The target is a protein known as Regulator, or possibly one domain of it. Its binding site spans helices and neighbouring loops, combining a hydrophobic patch, a run of glycines and several charged side chains.

The target sequence is: MARILIADDDPDYLDAFIGGMTALGHEVEGVLTGVEAVDRVGETSFDVVFLDVVMKGGGAISLLHEIRKTHPDLPIIVISGRTELIDSPVFREGMGFSQARIRKTASLSQMNSLVQSILG

The starting design, a helical minibinder of 71 residues, is: SMRERVRAVLRRAKMVAVRFYRGEFGGDKELFYAEVRKKMAEVITDPEELEFQSIDYGKVFLDIIKERMEQ

Co-folded model of the target and the binder:
């Protein structure tokens, strides 16, 4: 069981992610914007944060920067529906080489395995 | 190597934020982002990625340099 935040501007994806991960026994909160994600991380404790690469008001690079200022040890998983972005050399340089990342097309089981791996 | 090229370009793009706070663009953030985009075009060929990453990185560069220069 983990307390999960997911930030994605696609409400249908958020609903599917929340429903699936909640059914696996996690507590899941969804936000539509990077600003909300930063606010929520500052207001309560999460075990892991999922960040969409592309959102209104800021992408993963600026959001990682902002969250890491105050929560340098909080696990973050970057998600993308665009294969070319998640593997882009420029994007990988900004995230850091060891930054966890996963495609939105990954199965619920794959998402959960990554969460369990991070939590140890 | 590509990683060395990317790092060099990102370093040069970050220096555009120094130029911004020294007054080169007259406080016009649109001119700042346009100059960051010019630098990053050296290593990003996809137009959609170029626009997105230039904005995203530009925000980070402004924040990093502001913190360094204000203290």
């Amino acid at each position: 069981m983990a307390r999960i935040l997911i930030a994605d501007d696609d409400p249908d994806y958020l609903d599917a992610f929340i429903g699936g991960m909640t059914a696996l026994g996690h507590e899941v909160e969804g936000v539509l914007t990077g600003v909300e994600a930063v606010d929520r991380v500052g207001e309560t404790s999460f075990d892991v944060v999922f960040l969409d690469v592309v959102m209104k008001g800021g992408g993963a690079i600026s959001l990682l920067h902002e969250i890491r200022k105050t929560h340098p040890d909080l696990p973050i998983i970057v998600i993308s529906g665009r294969t070319e972005l998640i593997d882009s050399p420029v994007f990988r340089e900004g995230m850091g080489f060891s930054q966890a990342r996963i495609r939105k097309t990954a199965s619920l089981s794959q998402m959960n395995s990554l969460v369990q791996s991070i939590l140890g | 190597s590509m990683r060395e090229r990317v790092r060099a370009v990102l370093r040069r793009a970050k220096m555009v934020a120094v130029r911004f706070y020294r007054g080169e663009f007259g406080g016009d953030k649109e001119l700042f982002y346009a100059e960051v985009r010019k630098k990053m075009a050296e290593v990003i060929t996809d137009p959609e990625e170029l626009e997105f990453q230039s904005i995203d990185y530009g925000k980070v560069f402004l924040d990093i340099i502001k913190e360094r220069m204000e203290q």

All the structures and binding changes described here are computed, and none has been measured. Each round applies its swaps to the best design so far.

What happens when the binder takes p.Leu10Lys, p.Val43Phe and p.Val60Met together? Predicted affinity decreases sharply. In the starting design, Leu10 rests against target Glu93, Val43 against target Val90, and Val60 against target Ile61, Ser62 and His65. The bulkier replacements may crowd the interface, but the variant cannot be placed reliably and no single swap can be blamed.

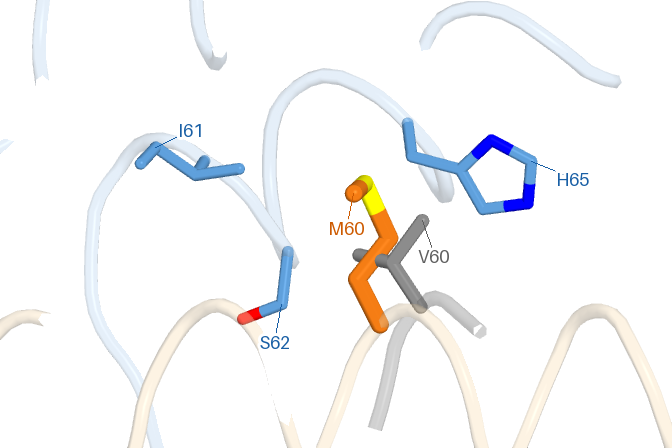
The p.Val60Met swap, with the old side chain in gray, the new one in orange, and target Ile61, Ser62 and His65 in blue. Only one of the repeated predictions is pictured each time, with dashes for its possible hydrogen bonds; the text follows the consensus of the predictions, so the two can differ.

How do p.Arg3Leu, p.Tyr57His and p.Val60Gln fare? They bring a large decrease in predicted affinity, so the starting design stays. Its Arg3 touches target Phe97, while its Tyr57 lies against target Ile61, Val90 and Gly94 and hydrogen-bonds to the backbone of Val90 and Gly94. Histidine may be too short for that job and glutamine too polar to replace Val60, though there is no dependable bound structure to check.

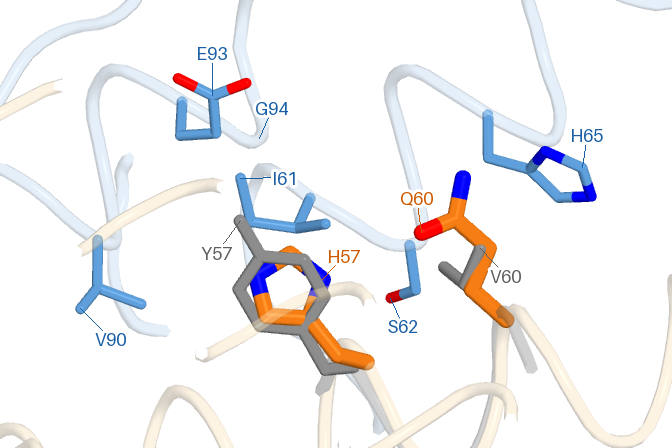
The p.Tyr57His and p.Val60Gln swaps, overlaid on the earlier pose near target Ile61, His65, Val90 and Gly94.

What about p.Met15Gln, p.Glu30Asn and p.Gln53Ala? Predicted affinity increases, and all three swaps carry forward. Binder positions 15 and 30 make no lasting target contact before or after. Gln53 only grazes target Ile61, Val90 and Phe91, whereas Ala53 settles against Phe91, as binder Glu49 now does too. Binder Asp46 loses its salt bridge to target Arg82, and binder Phe52 leaves target Gly59. A small side chain plausibly fits this hydrophobic patch better, but the alanine is not tested alone.

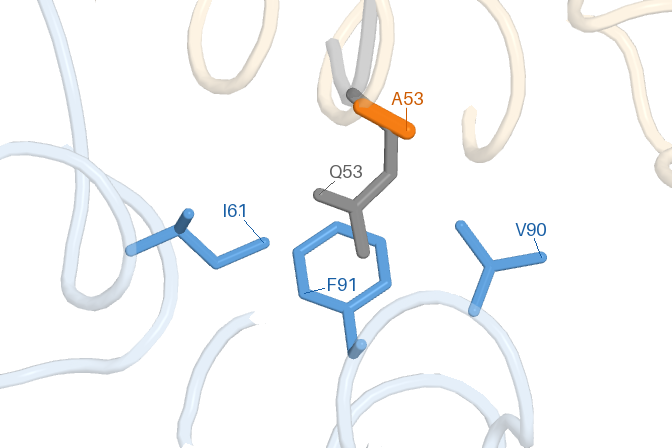
The p.Gln53Ala swap beside target Ile61, Val90 and Phe91.

What does p.Asp56Ser do? Predicted affinity decreases steeply. Binder Asp56 nestles against the target stretch from Gly58 to Ser62, hydrogen-bonding to the backbone of Gly59, Ile61 and Ser62 and to the Ser62 side chain. A carboxylate suits the start of a helix like this one, where backbone NH groups lack partners. Short, neutral serine probably cannot sustain that network, and the variant's binding position becomes uncertain.

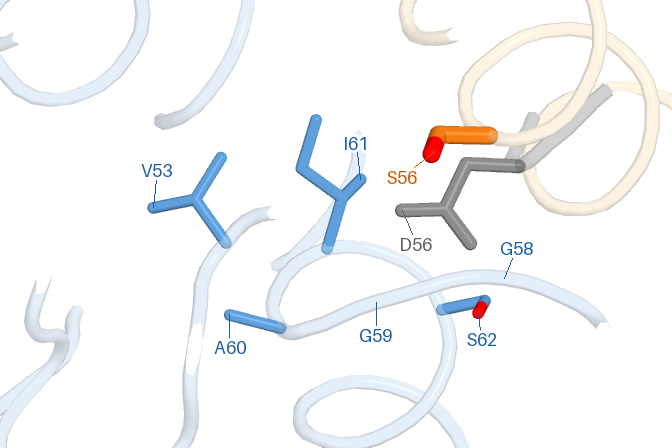
The p.Asp56Ser swap with target Gly58, Gly59, Ile61 and Ser62.

How does the design respond to p.Phe52Ile? Predicted affinity is essentially unchanged, and the swap is not kept. Binder Phe52 touches target Val54, and isoleucine keeps that contact while also reaching target Phe91. Either hydrophobic shape seems to serve here.

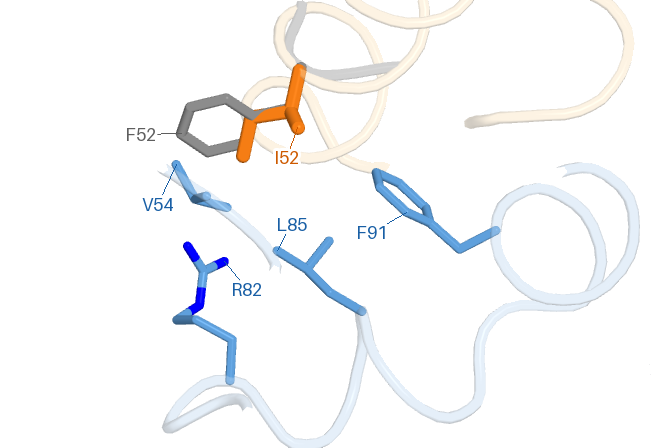
The p.Phe52Ile swap among target Val54, Arg82, Leu85 and Phe91.

And p.Lys59Ile? Predicted affinity increases, making this the best design so far. Binder Lys59 hydrogen-bonds to the backbone of target Gly57 and leans on target Ser62, while isoleucine keeps only the Ser62 contact. The contacts alone do not explain the gain, though a less flexible side chain may cost less to hold in place.

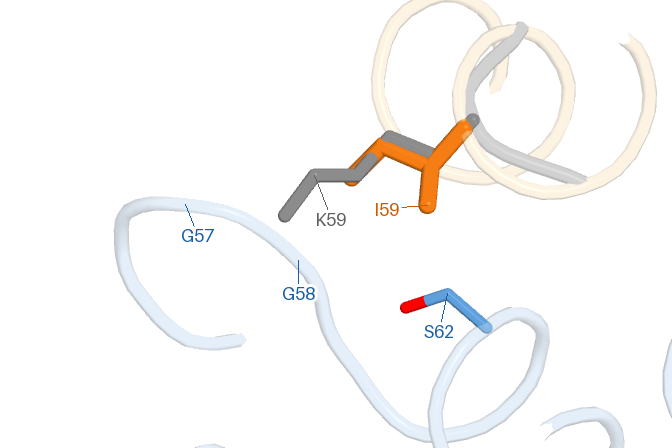
The p.Lys59Ile swap near target Gly57, Gly58 and Ser62.

What follows from p.Val60Ala? The result is a large decrease in predicted affinity. Binder Val60 spans target Ile61, Ser62 and His65, but alanine reaches only Ser62. Nearby, binder Asp56 trades its contact with target Gly58 for a backbone hydrogen bond to target Ala60. Valine's branches probably fill a space that alanine leaves empty.

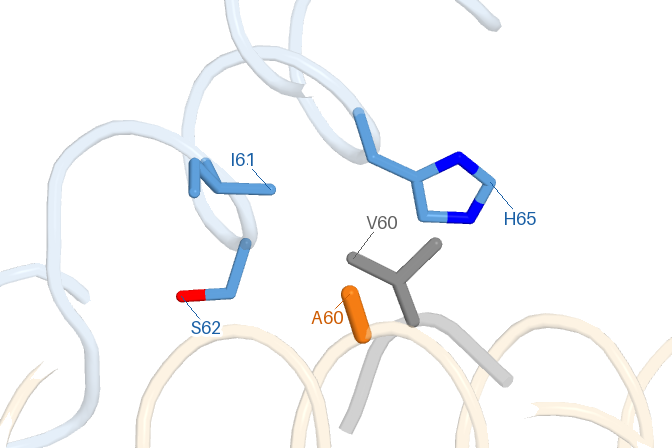
The p.Val60Ala swap facing target Ile61, Ser62 and His65.

Where do p.Arg3Ile, p.Ile59Glu and p.Val60Trp lead? Predicted affinity decreases greatly. Binder position 3 loses target Phe97, and Glu59 only brushes target Gly57 and Ser62. Trp60 keeps valine's partners, yet binder Asp63 loses its hydrogen bond to target His65, Asp56 its close fit with target Ser62, and Met2 its contact with target Pro89. The large ring may wedge the surfaces apart, although the other swaps could share the blame.

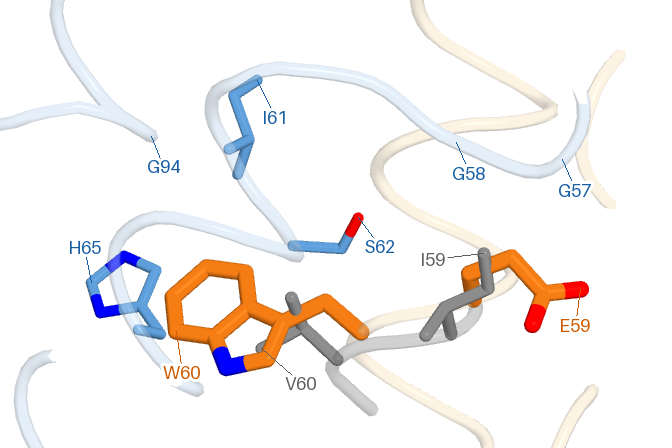
The p.Val60Trp and p.Ile59Glu swaps with target Gly57, Ile61, Ser62 and His65.

What is the effect of p.Met2Glu, p.Ala13Val and p.Phe52Ile? Predicted affinity decreases. Binder position 2 still touches target Pro89, and position 13 has no steady target contact either way. Position 52 keeps target Val54 but exchanges Leu85, its other partner in the best design so far, for Phe91. Binder Asp56 also sits less snugly on target Ser62. Since p.Phe52Ile alone is neutral in an earlier design, the cost may come from charge beside the proline or extra bulk within the binder.

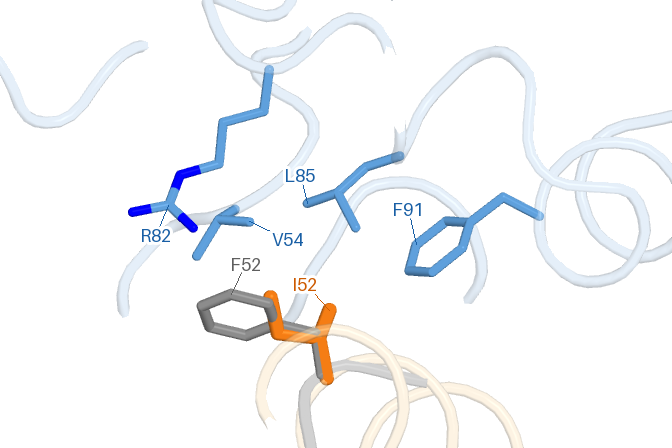
The p.Phe52Ile swap alongside target Val54, Leu85 and Phe91.

How about combining p.Leu10Tyr, p.Tyr57Lys and p.Ile59Thr? Predicted affinity decreases sharply, and no trustworthy complex emerges. The swaps replace the binder's Leu10 beside target Glu93, Ile59 beside target Ser62, and Tyr57 among target Ile61, Val90 and Gly94. A charged, flexible lysine seems a poor substitute for that ring, but this round cannot separate the effects.

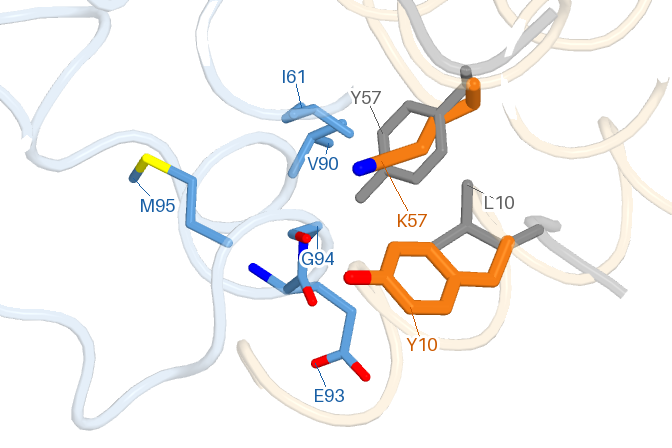
The p.Tyr57Lys and p.Leu10Tyr swaps, overlaid on the earlier pose near target Ile61, Val90, Glu93 and Gly94.

What comes of p.Glu48Asp? Predicted affinity holds about steady, and the binder keeps Glu48. Both acids form a salt bridge with target Arg82, suggesting that this pairing tolerates a change in side-chain length.

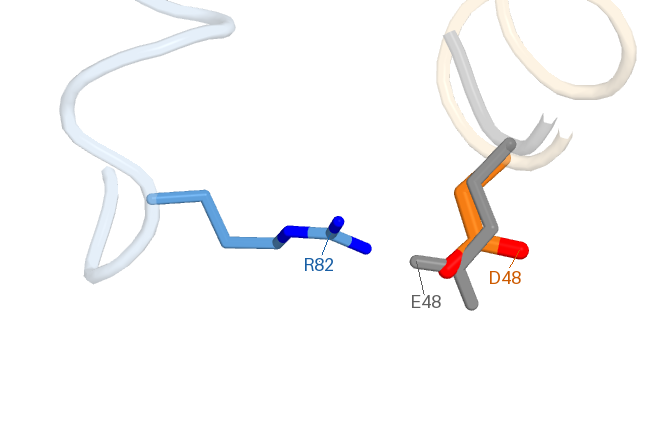
The p.Glu48Asp swap next to target Arg82.

How do p.Val6Met, p.Val60Ile and p.Asp63Pro play out? There is a steep decrease in predicted affinity, with no reliable placement of the binder. Beforehand, its Val6 touches target Val90 and Glu93, and its Val60 meets target Ile61, Ser62 and His65. Its Asp63 hydrogen-bonds to target His65 and pairs with target Lys69, despite lying near the target's negative Glu66. Proline cannot make those bonds and may bend the third helix, while the other swaps add bulk.

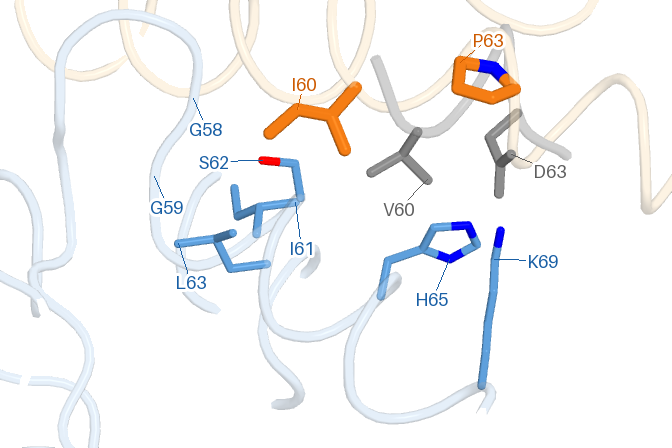
The p.Val60Ile and p.Asp63Pro swaps, overlaid on the earlier pose near target Ile61, Ser62, His65 and Lys69.

What happens with p.Glu67Lys? Predicted affinity stays roughly level, and the swap is set aside. A salt bridge from binder Glu67 to target Lys69 gives way to neighbouring positive charges, so the contacts would suggest a penalty. Perhaps water screens these charges near the binder's end.

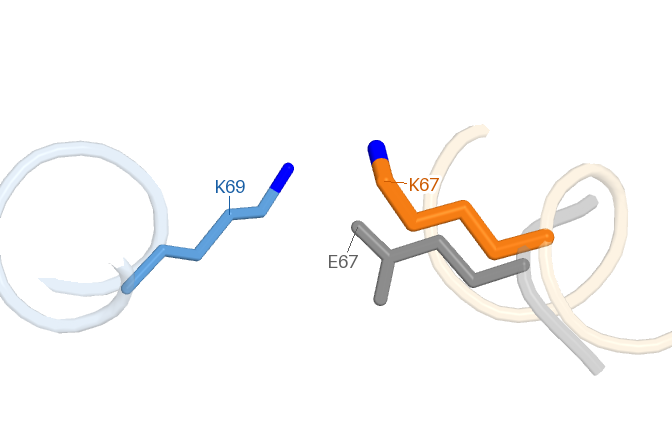
The p.Glu67Lys swap beside target Lys69.

How does p.Val60Asn compare? Predicted affinity decreases by a wide margin, and the bound arrangement is left in doubt. Asparagine is close to valine in size but polar, which suggests that the spot formed by target Ile61, Ser62 and His65 prefers a nonpolar partner.

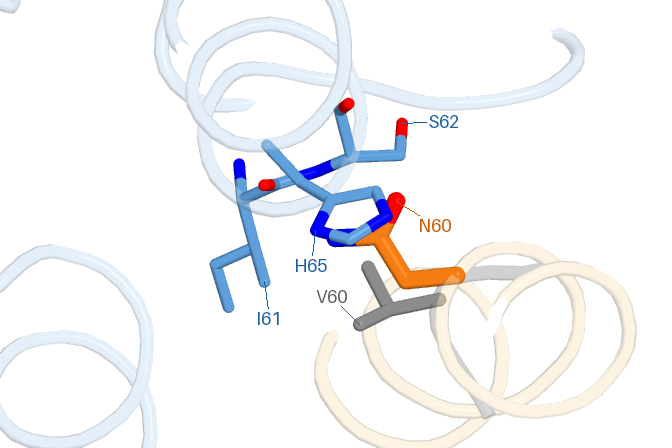
The p.Val60Asn swap, overlaid on the earlier pose with target Ile61, Ser62 and His65.

What does p.Val6Trp bring? A large decrease in predicted affinity follows. Binder Val6 fits against target Val90 and Glu93, whereas tryptophan lies on Pro89 and Val90. Packing is also lost between binder Met2 and target Pro89, binder Phe52 and target Leu85, and binder Asp56 and target Ser62. Such scattered losses suggest that the ring nudges the whole binder out of position.

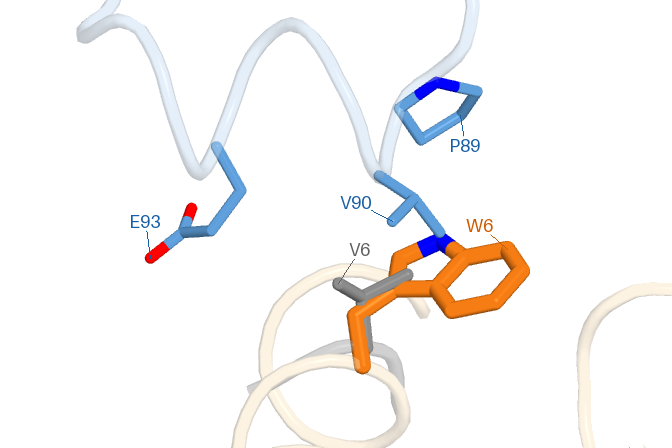
The p.Val6Trp swap with target Pro89, Val90 and Glu93.

What do p.Met40Leu, p.Pro47Arg and p.Glu67Lys do together? Predicted affinity decreases. Binder position 40 loses a faint contact with target Val90, position 47 still has no stable partner, and Lys67 again faces target Lys69. The binder's first helix gains contacts with target Pro89 and Val90, but its Arg3 leaves target Phe97 and its Arg7 loses the salt bridge to target Glu93. Binder Glu48 also nears the like-charged target Glu84. As p.Glu67Lys is neutral alone, the other swaps may act indirectly by shifting the helices.

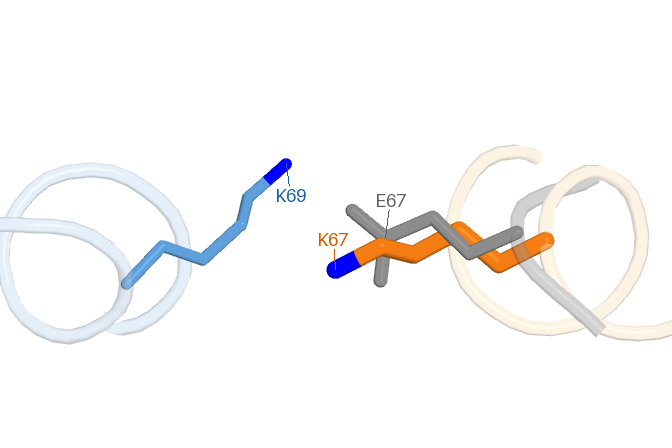
The p.Glu67Lys swap opposite target Lys69.

The best design overall carries p.Met15Gln, p.Glu30Asn, p.Gln53Ala and p.Lys59Ile. Its interface is confidently modelled, and its predicted affinity is far higher than the starting design's.

Its sequence is: SMRERVRAVLRRAKQVAVRFYRGEFGGDKNLFYAEVRKKMAEVITDPEELEFASIDYGIVFLDIIKERMEQ

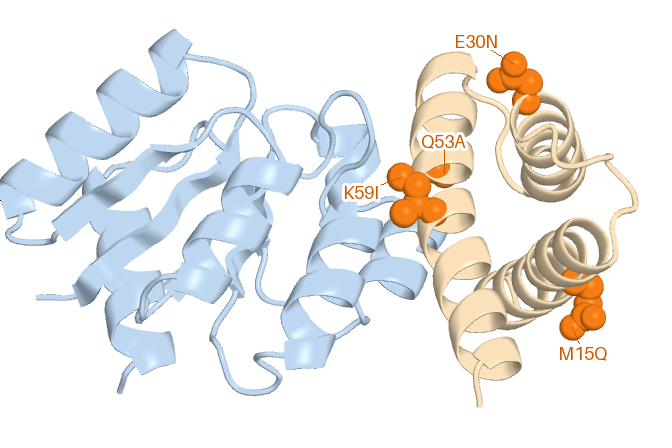
The final complex, with the target in pale blue, the binder in pale orange, and side chains that differ from the start as orange spheres.

Against this target, the predictions favor an interface built around the binder's third helix. The clearest preferences are aspartate at 56, to hydrogen-bond with the target backbone around Gly59 to Ser62, and compact, nonpolar valine at 60, against target Ile61 and His65. Isoleucine is preferred over lysine at 59. Tyrosine at 57, alanine at 53 beside target Phe91, and aspartate at 63 also look favorable, though that evidence comes only from combined swaps. On the first helix, a modest hydrophobic side chain at 6 suits target Val90.

There is more freedom at binder position 52, which takes phenylalanine or isoleucine, at 48, which takes either acid, and at 67, which tolerates charge reversal. The predictions argue against serine at 56, a smaller or polar residue at 60 and a bulky ring at 6, and more tentatively against extra bulk at 60 or proline in the middle of the third helix.